Nanobody variants against charged multivesicular body protein 1a

The target is charged multivesicular body protein 1a from Poales.

Target sequence: MGNPEKLMAQIFDLKFTSKSLQRQARKCEKEEKEQKLKVKKAIEKGNVDGARIYAENAIRKRTEHMNYLRLASRLDAVVARLDTQAKMQAIGKSMGSIVKSLDSSLATGNLQKMSETMDSFERQFVNMEVSVGLPQAAAHAIPAAKDKEKVDEDDLTRRLAELKARG

Starting nanobody, numbered sequentially and not by an antibody scheme: EVQLVESGGGLVQPGRSLTLSCAASGFTVSDYLMGWYRQAPGKQRELVAAIKGDLTFEADSVKGRFTISRDNAKNSIYLQMNSLRPEDTALYYCAAYDVKKPYEEYWGQGTQVTVSS

Modelled complex:
């Protein structure tokens, strides 16, 4: 069970991960420009095959650049919506797992794994919001009428949602 | 062995400044998520500021007045506290998290800050 200090540290770590993704995007942009310069020089020397290879590299780096920016944007959106201690508590176990997976994938440049990790995180976040946010936002609605929560042991999460306003 | 030693606390008048220091041994501060927490009597411990890499965070209650920083050469983090108020009176703790060995927490013993006329 995450304590409040650990939960805030995990939120900070998610923010740090987003900044790291943005830094990788900037690195890809610089590499794209370097490949474009190599295309120009290869053409000037009549090296058509080399120019084609460098152009393919530039396109790949542009695609990677955009993918890193999209990943950062997705993560920022989730972090922005983690605005109450109750929400943070509800996905505390998932936050740690997601940070670990993103850090590992970032170290190897595995964009596909990062995207899969974000898919999983976003699904868990949506499920958490249904169980926590909807009962709070619809104070006259019965929280237990929501669909079944995923199997987790976060009984504390439900009690925190009952005790806290949104916030 | 990981150790965190806070220093720089004391009794100060409202409106004055203090700088807290946290010297670390047994690990490199630039590799860790580091933070300052405080606990006032009868209250829950709360995060005041955090640092990892070149990203910093300061809590809303102290934003604009407190600044966290790191000195890699001295393997230390600092909390610059300006415009101190009586409500800042608390025991201030340095904490470190080894994110690669998930969720290992290390805490200092704390340094007391008292803001009173």
């Amino acid at each position: 069970m995450g304590n409040p200090e650990k939960l805030m540290a995990q939120i900070f770590d998610l923010k740090f991960t987003s900044k790291s993704l943005q830094r990788q995007a900037r690195k890809c942009e610089k590499e794209e420009k370097e490949q474009k310069l190599k295309v120009k020089k290869a053409i000037e020397k009549g090296n058509v095959d080399g120019a084609r290879i460098y152009a393919e590299n530039a396109i790949r780096k542009r695609t990677e650049h955009m993918n890193y920016l999209r990943l950062a944007s997705r993560l920022d959106a989730v972090v922005a919506r983690l605005d109450t201690q109750a929400k943070m508590q509800a996905i505390g176990k998932s936050m740690g797992s997601i940070v670990k997976s993103l850090d590992s994938s970032l170290a190897t440049g595995n964009l596909q794994k990062m995207s899969e990790t974000m898919d999983s995180f976003e699904r868990q976040f949506v499920n958490m919001e249904v169980s926590v946010g909807l009962p709070q936002a619809a104070a006259h609605a019965i929280p237990a009428a929501k669909d079944k929560e995923k199997v987790d042991e976060d009984d504390l999460t439900r009690r925190l949602a009952e005790l806290k306003a949104r916030g | 062995e990981v150790q965190l030693v806070e220093s720089g606390g004391g009794l100060v008048q409202p409106g004055r400044s203090l700088t807290l220091s946290c010297a670390a041994s047994g690990f490199t501060v630039s590799d860790y998520l580091m933070g300052w927490y405080r606990q006032a009597p009868g209250k829950q411990r709360e995060l005041v500021a955090a640092i990892k890499g070149d990203l910093t965070f300061e809590a809303d209650s102290v934003k604009g007045r407190f600044t966290i920083s790191r000195d890699n050469a001295k393997n230390s983090i600092y909390l610059q506290m300006n415009s101190l108020r009586p409500e800042d009176t608390a025991l201030y703790y340095c904490a470190a998290y080894d994110v690669k060995k998930p969720y290992e927490e290390y805490w200092g013993q704390g340094t007391q800050v008292t803001v009173s006329s």

All structures and outcomes here are computed, not measured by experiment.

1. The first variant is K52->N + V99->R. In the binder, K52 of CDR2 forms a salt bridge with target D13 and rests against target F16, while V99 of CDR3 only grazes D13. Following these mutations, the target is predicted to be bound far worse than by the starting nanobody, which remains the working design. The variant cannot be placed reliably on the target. Loss of the salt bridge is a plausible cause, but the two mutations are not tested apart.

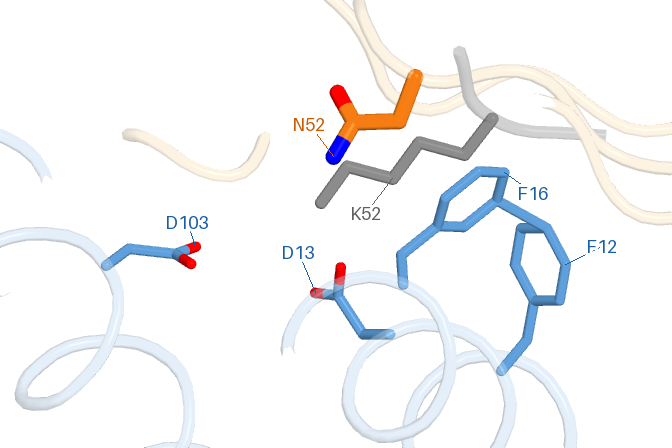
K52->N is shown with the old side chain in gray, the new one in orange, and target F12, D13, F16 and D103 in blue. Here and below, any dashes link polar atoms that lie close in one sampled model; only those that persist from model to model count as bonds in the text.

2. D54->N + Y103->W alters two binder loops: D54 in CDR2 pairs with target R23, and Y103 in CDR3 lies against target K6, Q10 and G96. In terms of predicted binding, the pair is a large step backward from the working design and is dropped. No dependable binding mode emerges. Asparagine removes a charge and tryptophan adds bulk, and this variant alone cannot show which matters.

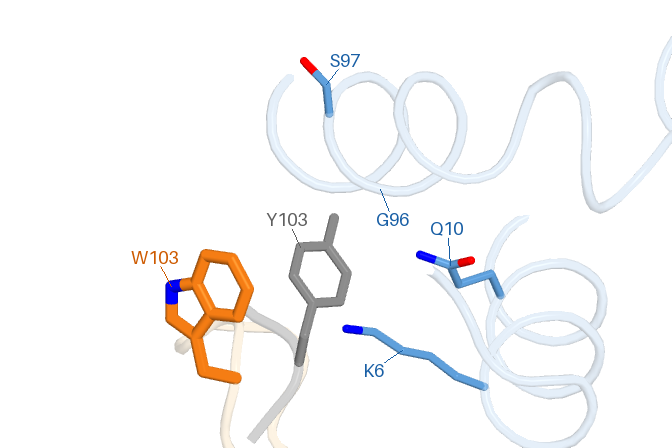
Y103->W is laid onto the earlier design's pose, near target K6, Q10, G96 and S97.

3. Y103->L puts an aliphatic side chain in place of the ring that meets target K6, Q10 and G96. The mutation probably impairs binding, according to the prediction, and is not kept. Its contacts are uncertain, but leucine may be too small to cover the surface that the ring spans.

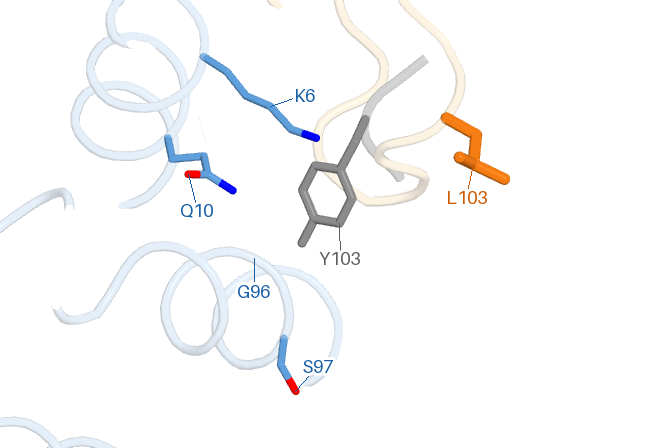
Y103->L is overlaid on the earlier pose with target K6, Q10, G96 and S97.

4. Y103->Q offers the same target patch a flexible, polar amide. Following this mutation, the target is expected to be bound far worse than by the working design, so tyrosine stays. The modelled complex is unreliable. Glutamine fares worse than leucine, which suggests that the position needs hydrophobic surface as well as size.

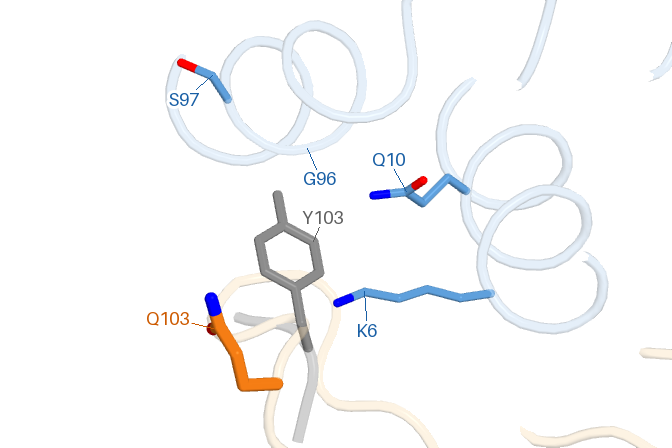
Y103->Q is superimposed on the earlier pose beside target K6, Q10, G96 and S97.

5. Y103->W, on its own, enlarges the ring facing target K6, Q10 and G96. In terms of computed binding, it is an improvement and becomes the working design. W103 keeps K6 and Q10, gives up G96, and adds target A9, D13 and V99. The broad indole seems to bridge two helical stretches of the target. This result also points to D54->N as the harmful mutation in variant 2.

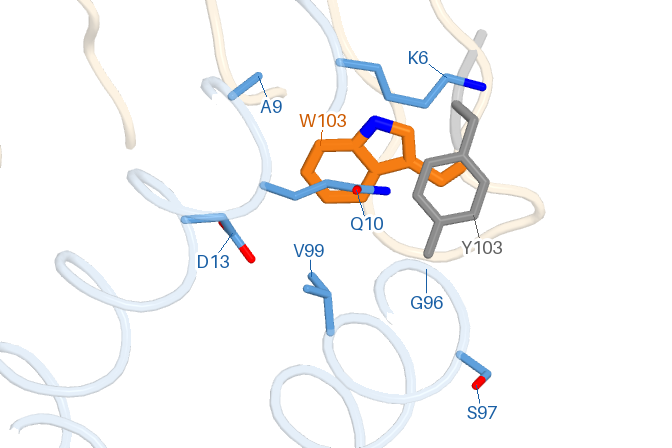
Y103->W is shown among target K6, A9, Q10, D13, G96 and V99.

6. F57->I + W103->Y changes a CDR2 ring that touches target F12, K15 and F16, and restores tyrosine where tryptophan meets target K6, A9, Q10, D13 and V99. The pair probably improves binding, as modelled, and both mutations are carried forward. I57 keeps the ring's partners and adds target K19, while Y103 touches Q10 and D13 and hydrogen-bonds to the latter. This variant differs from the start only by F57->I, so the branched side chain apparently fits beside the target's phenylalanines better than another ring does.

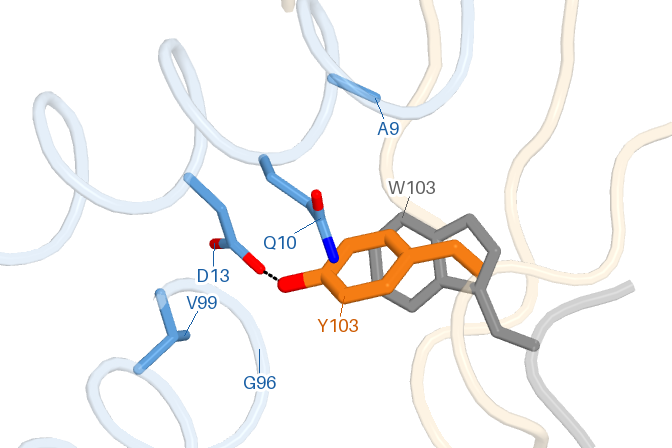
W103->Y is shown with the old binder laid onto the new pose, near target A9, Q10, D13, G96 and V99.

7. D54->R + Y97->N reverses the charge that pairs with target R23 and replaces a CDR3 ring resting on target A9. Following these mutations, the target is predicted to be bound far worse than by the working design, and neither is kept. No credible complex results. Repulsion from R23 and lost packing over A9 could each contribute.

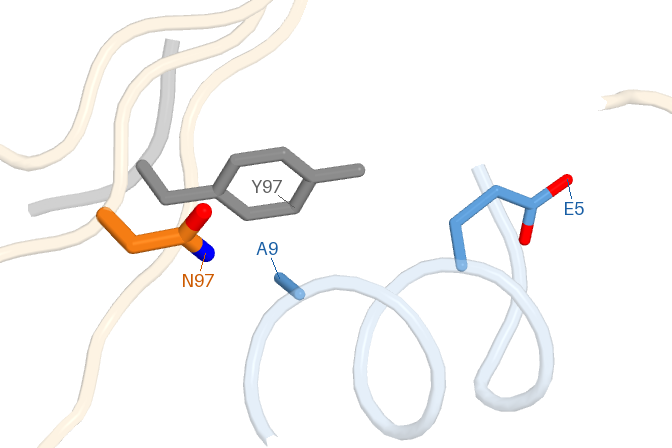
Y97->N is shown next to target E5 and A9.

8. T56->F enlarges a CDR2 residue that only brushes target F16 and K19. In terms of modelled binding, it is a step backward from the working design and is set aside. F56 stays just as marginal, and binder framework residue L47 loses its contact with target M8. The added bulk seems to gain no packing and may shift how the binder sits.

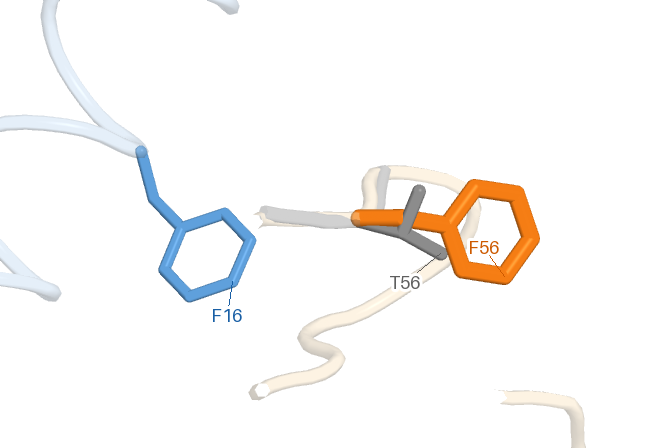
T56->F is shown beside target F16.

9. D31->S + E105->S removes two acidic binder side chains: D31 in CDR1 has no lasting target contact, and E105 in CDR3 skims target N3, E5 and K6. By prediction, the pair probably impairs binding, and it is discarded. S105 grazes only E5. In the binder framework, Y37 and R45 stop packing against E5, and Y37 loses its hydrogen bond to the E5 backbone while gaining target F12. A looser hold on this end of the helix may explain the loss, though neither mutation can be singled out.

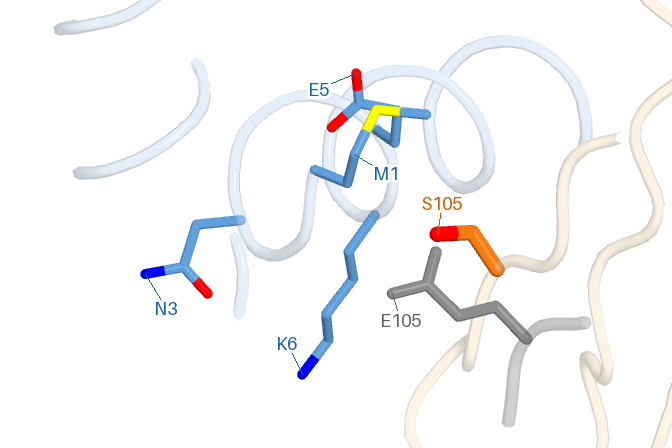
E105->S is shown with target M1, N3, E5 and K6.

10. Y97->F removes the hydroxyl from the ring over target A9. Following this mutation, the target is expected to be bound worse than by the working design, which keeps Y97. F97 still covers A9, but binder Y103 loses its packing and hydrogen bond with target D13, and binder V99 moves against D13. The hydroxyl may help set the shape of CDR3, although no direct target contact accounts for its role.

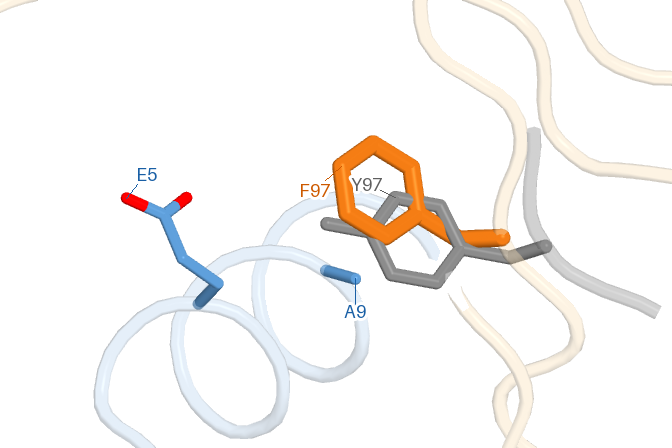
Y97->F is shown near target E5 and A9.

11. L33->V + L55->W shortens a CDR1 leucine that touches target D13 and F16, and enlarges a CDR2 leucine that touches target F16, K19 and R23. In terms of predicted binding, this is a large step backward, and the working design stands. The binder's placement becomes uncertain. Both leucines border F16, so either a gap or crowding could disturb the fit there.

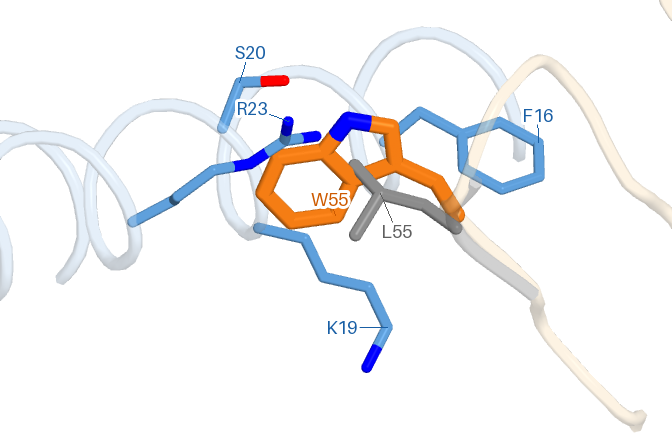
L55->W is laid onto the earlier pose with target F16, K19, S20 and R23.

12. T56->M places a long, flexible side chain where threonine lightly touches target F16 and K19. The mutation probably impairs binding in the computed complex and is not adopted. M56 makes no closer contact, and binder L47 again parts from target M8. The parallel with phenylalanine suggests that the small, branched threonine supports the local backbone better than larger hydrophobic residues.

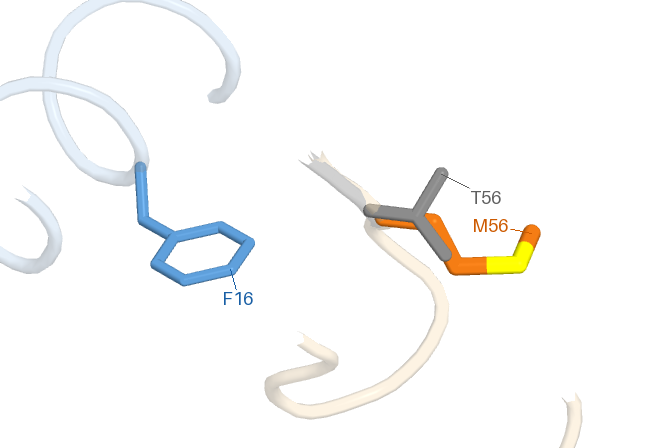
T56->M is shown next to target F16.

13. D54->Q exchanges the salt-bridge partner of target R23 for a longer, neutral amide. Following this mutation, the target is predicted to be bound far worse than by the working design, so aspartate stays. No trustworthy arrangement is found. As with asparagine, the ability to hydrogen-bond appears to be no substitute for the negative charge.

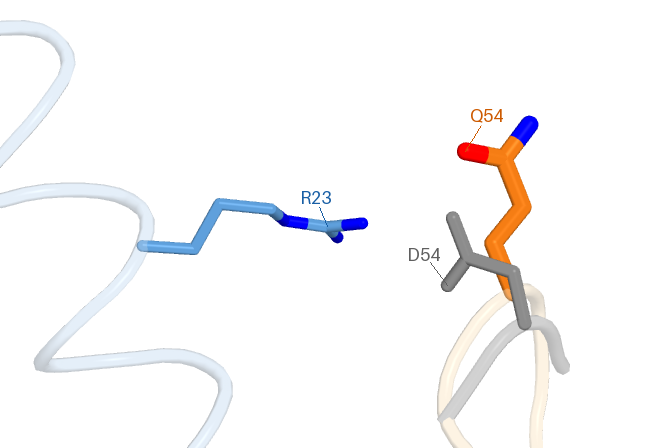
D54->Q is shown with target R23.

14. D54->R, now alone, puts a positive charge where aspartate pairs with target R23. In terms of computed binding, it is a large step backward from the working design and is rejected. The contacts cannot be resolved, but two facing arginines would likely repel. This mutation is enough to produce a loss like that of variant 7.

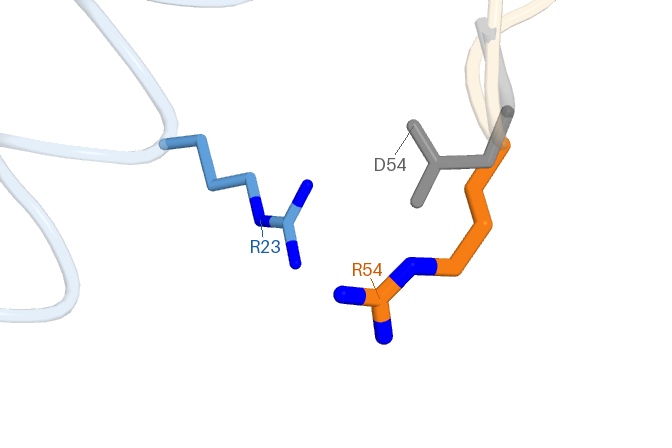
D54->R is shown beside target R23.

15. Y103->W, this time alongside binder I57, replaces the tyrosine that touches target Q10 and hydrogen-bonds to target D13. The prediction is that it probably improves binding, and it enters the working design. W103 lies against target K6, A9, Q10, D13 and V99, and its backbone hydrogen-bonds to K6, which binder Y97 now reaches too. Wider packing seems to outweigh the lost bond to D13. The gain in variant 6 therefore appears to come from I57, despite the return to tyrosine.

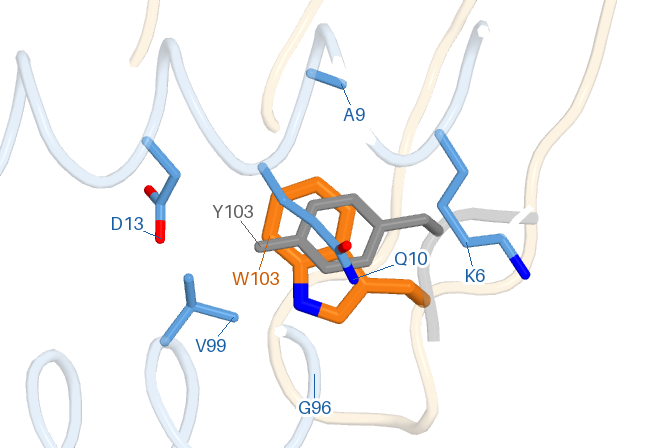
Y103->W is shown with target K6, A9, Q10, D13, G96 and V99.

16. Y97->T shrinks the residue that now covers target K6 and A9. Following this mutation, the target is expected to be bound far worse than by the working design, which is retained. The variant has no convincing position on the target. Threonine is probably too short to reach the small A9, whereas phenylalanine, which keeps the ring, costs less.

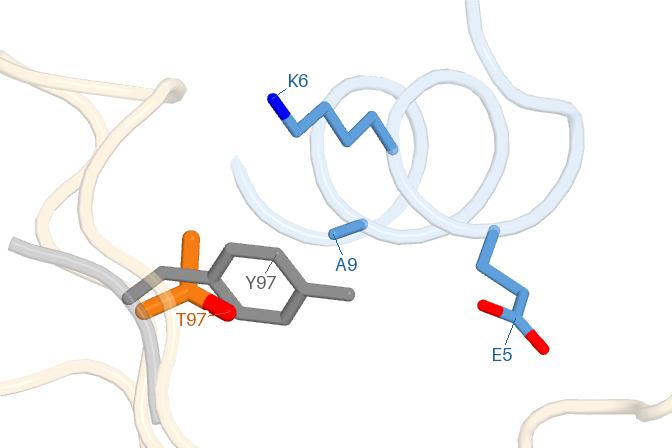
Y97->T is shown near target E5, K6 and A9.

17. L55->V shortens the leucine lying against target F16 and R23. In terms of modelled binding, it is a large step backward from the working design and is not kept. No reliable contacts can be assigned. Valine is also hydrophobic, so leucine's reach and shape are likely what count.

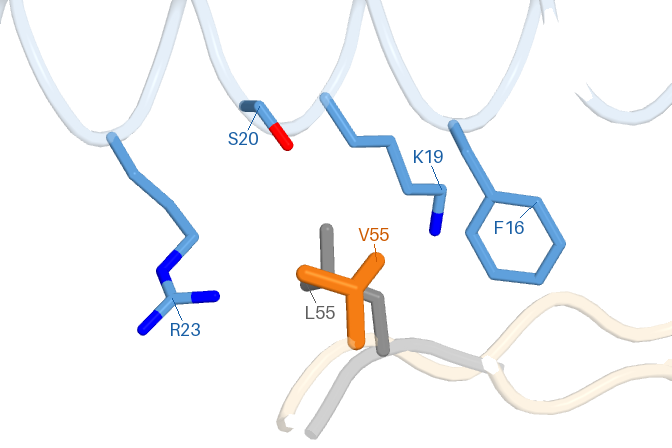
L55->V is shown with target F16, K19, S20 and R23.

18. L55->H + T56->K changes that same leucine on target F16 and R23, along with its neighbor at the edge of target F16 and K19. As modelled, the pair probably impairs binding severely, and it is dropped. The complex is poorly defined. Histidine may pack badly against F16, and lysine adds positive charge near K19 and R23, but their effects are not separated.

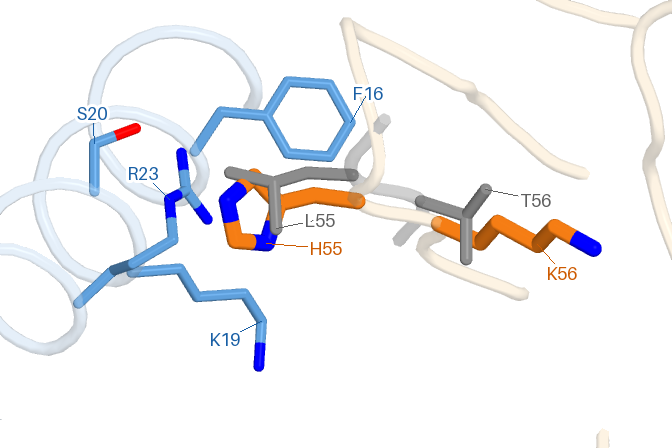
L55->H + T56->K is shown among target F16, K19, S20 and R23.

The best design overall is variant 15, which carries F57->I + Y103->W. It is predicted to bind far better than the start, and its interface is modelled with confidence.

Final sequence: EVQLVESGGGLVQPGRSLTLSCAASGFTVSDYLMGWYRQAPGKQRELVAAIKGDLTIEADSVKGRFTISRDNAKNSIYLQMNSLRPEDTALYYCAAYDVKKPWEEYWGQGTQVTVSS

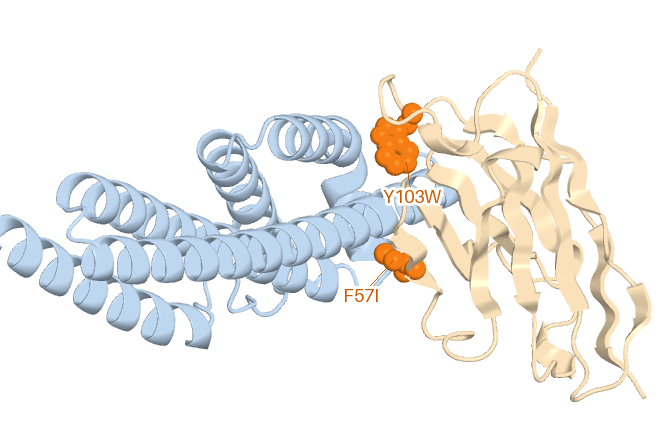
The whole final complex is shown with the target in pale blue, the binder in pale orange, and the side chains from F57->I + Y103->W as orange spheres.

The predictions favor a binder that covers the target helix from E5 to R23. Around target M8, F12 and F16, they favor aliphatic side chains, supplied by binder L33, L47, A50, L55 and I57. In CDR3 they favor large aromatics: tyrosine at 97 over target K6 and A9, and tryptophan at 103 reaching across to target V99. Complementary charges border this packing, with binder D54 paired to target R23 and binder K52 to target D13 and D103. At the start of the helix, binder Y37, R45 and W107 hold target E5, and binder E105 hydrogen-bonds to target N3. In the binder, the predictions argue against neutralizing or reversing the charge at 54, shortening L55, placing bulky hydrophobic residues at 56, removing the hydroxyl of Y97, and giving up the ring at 97 or 103.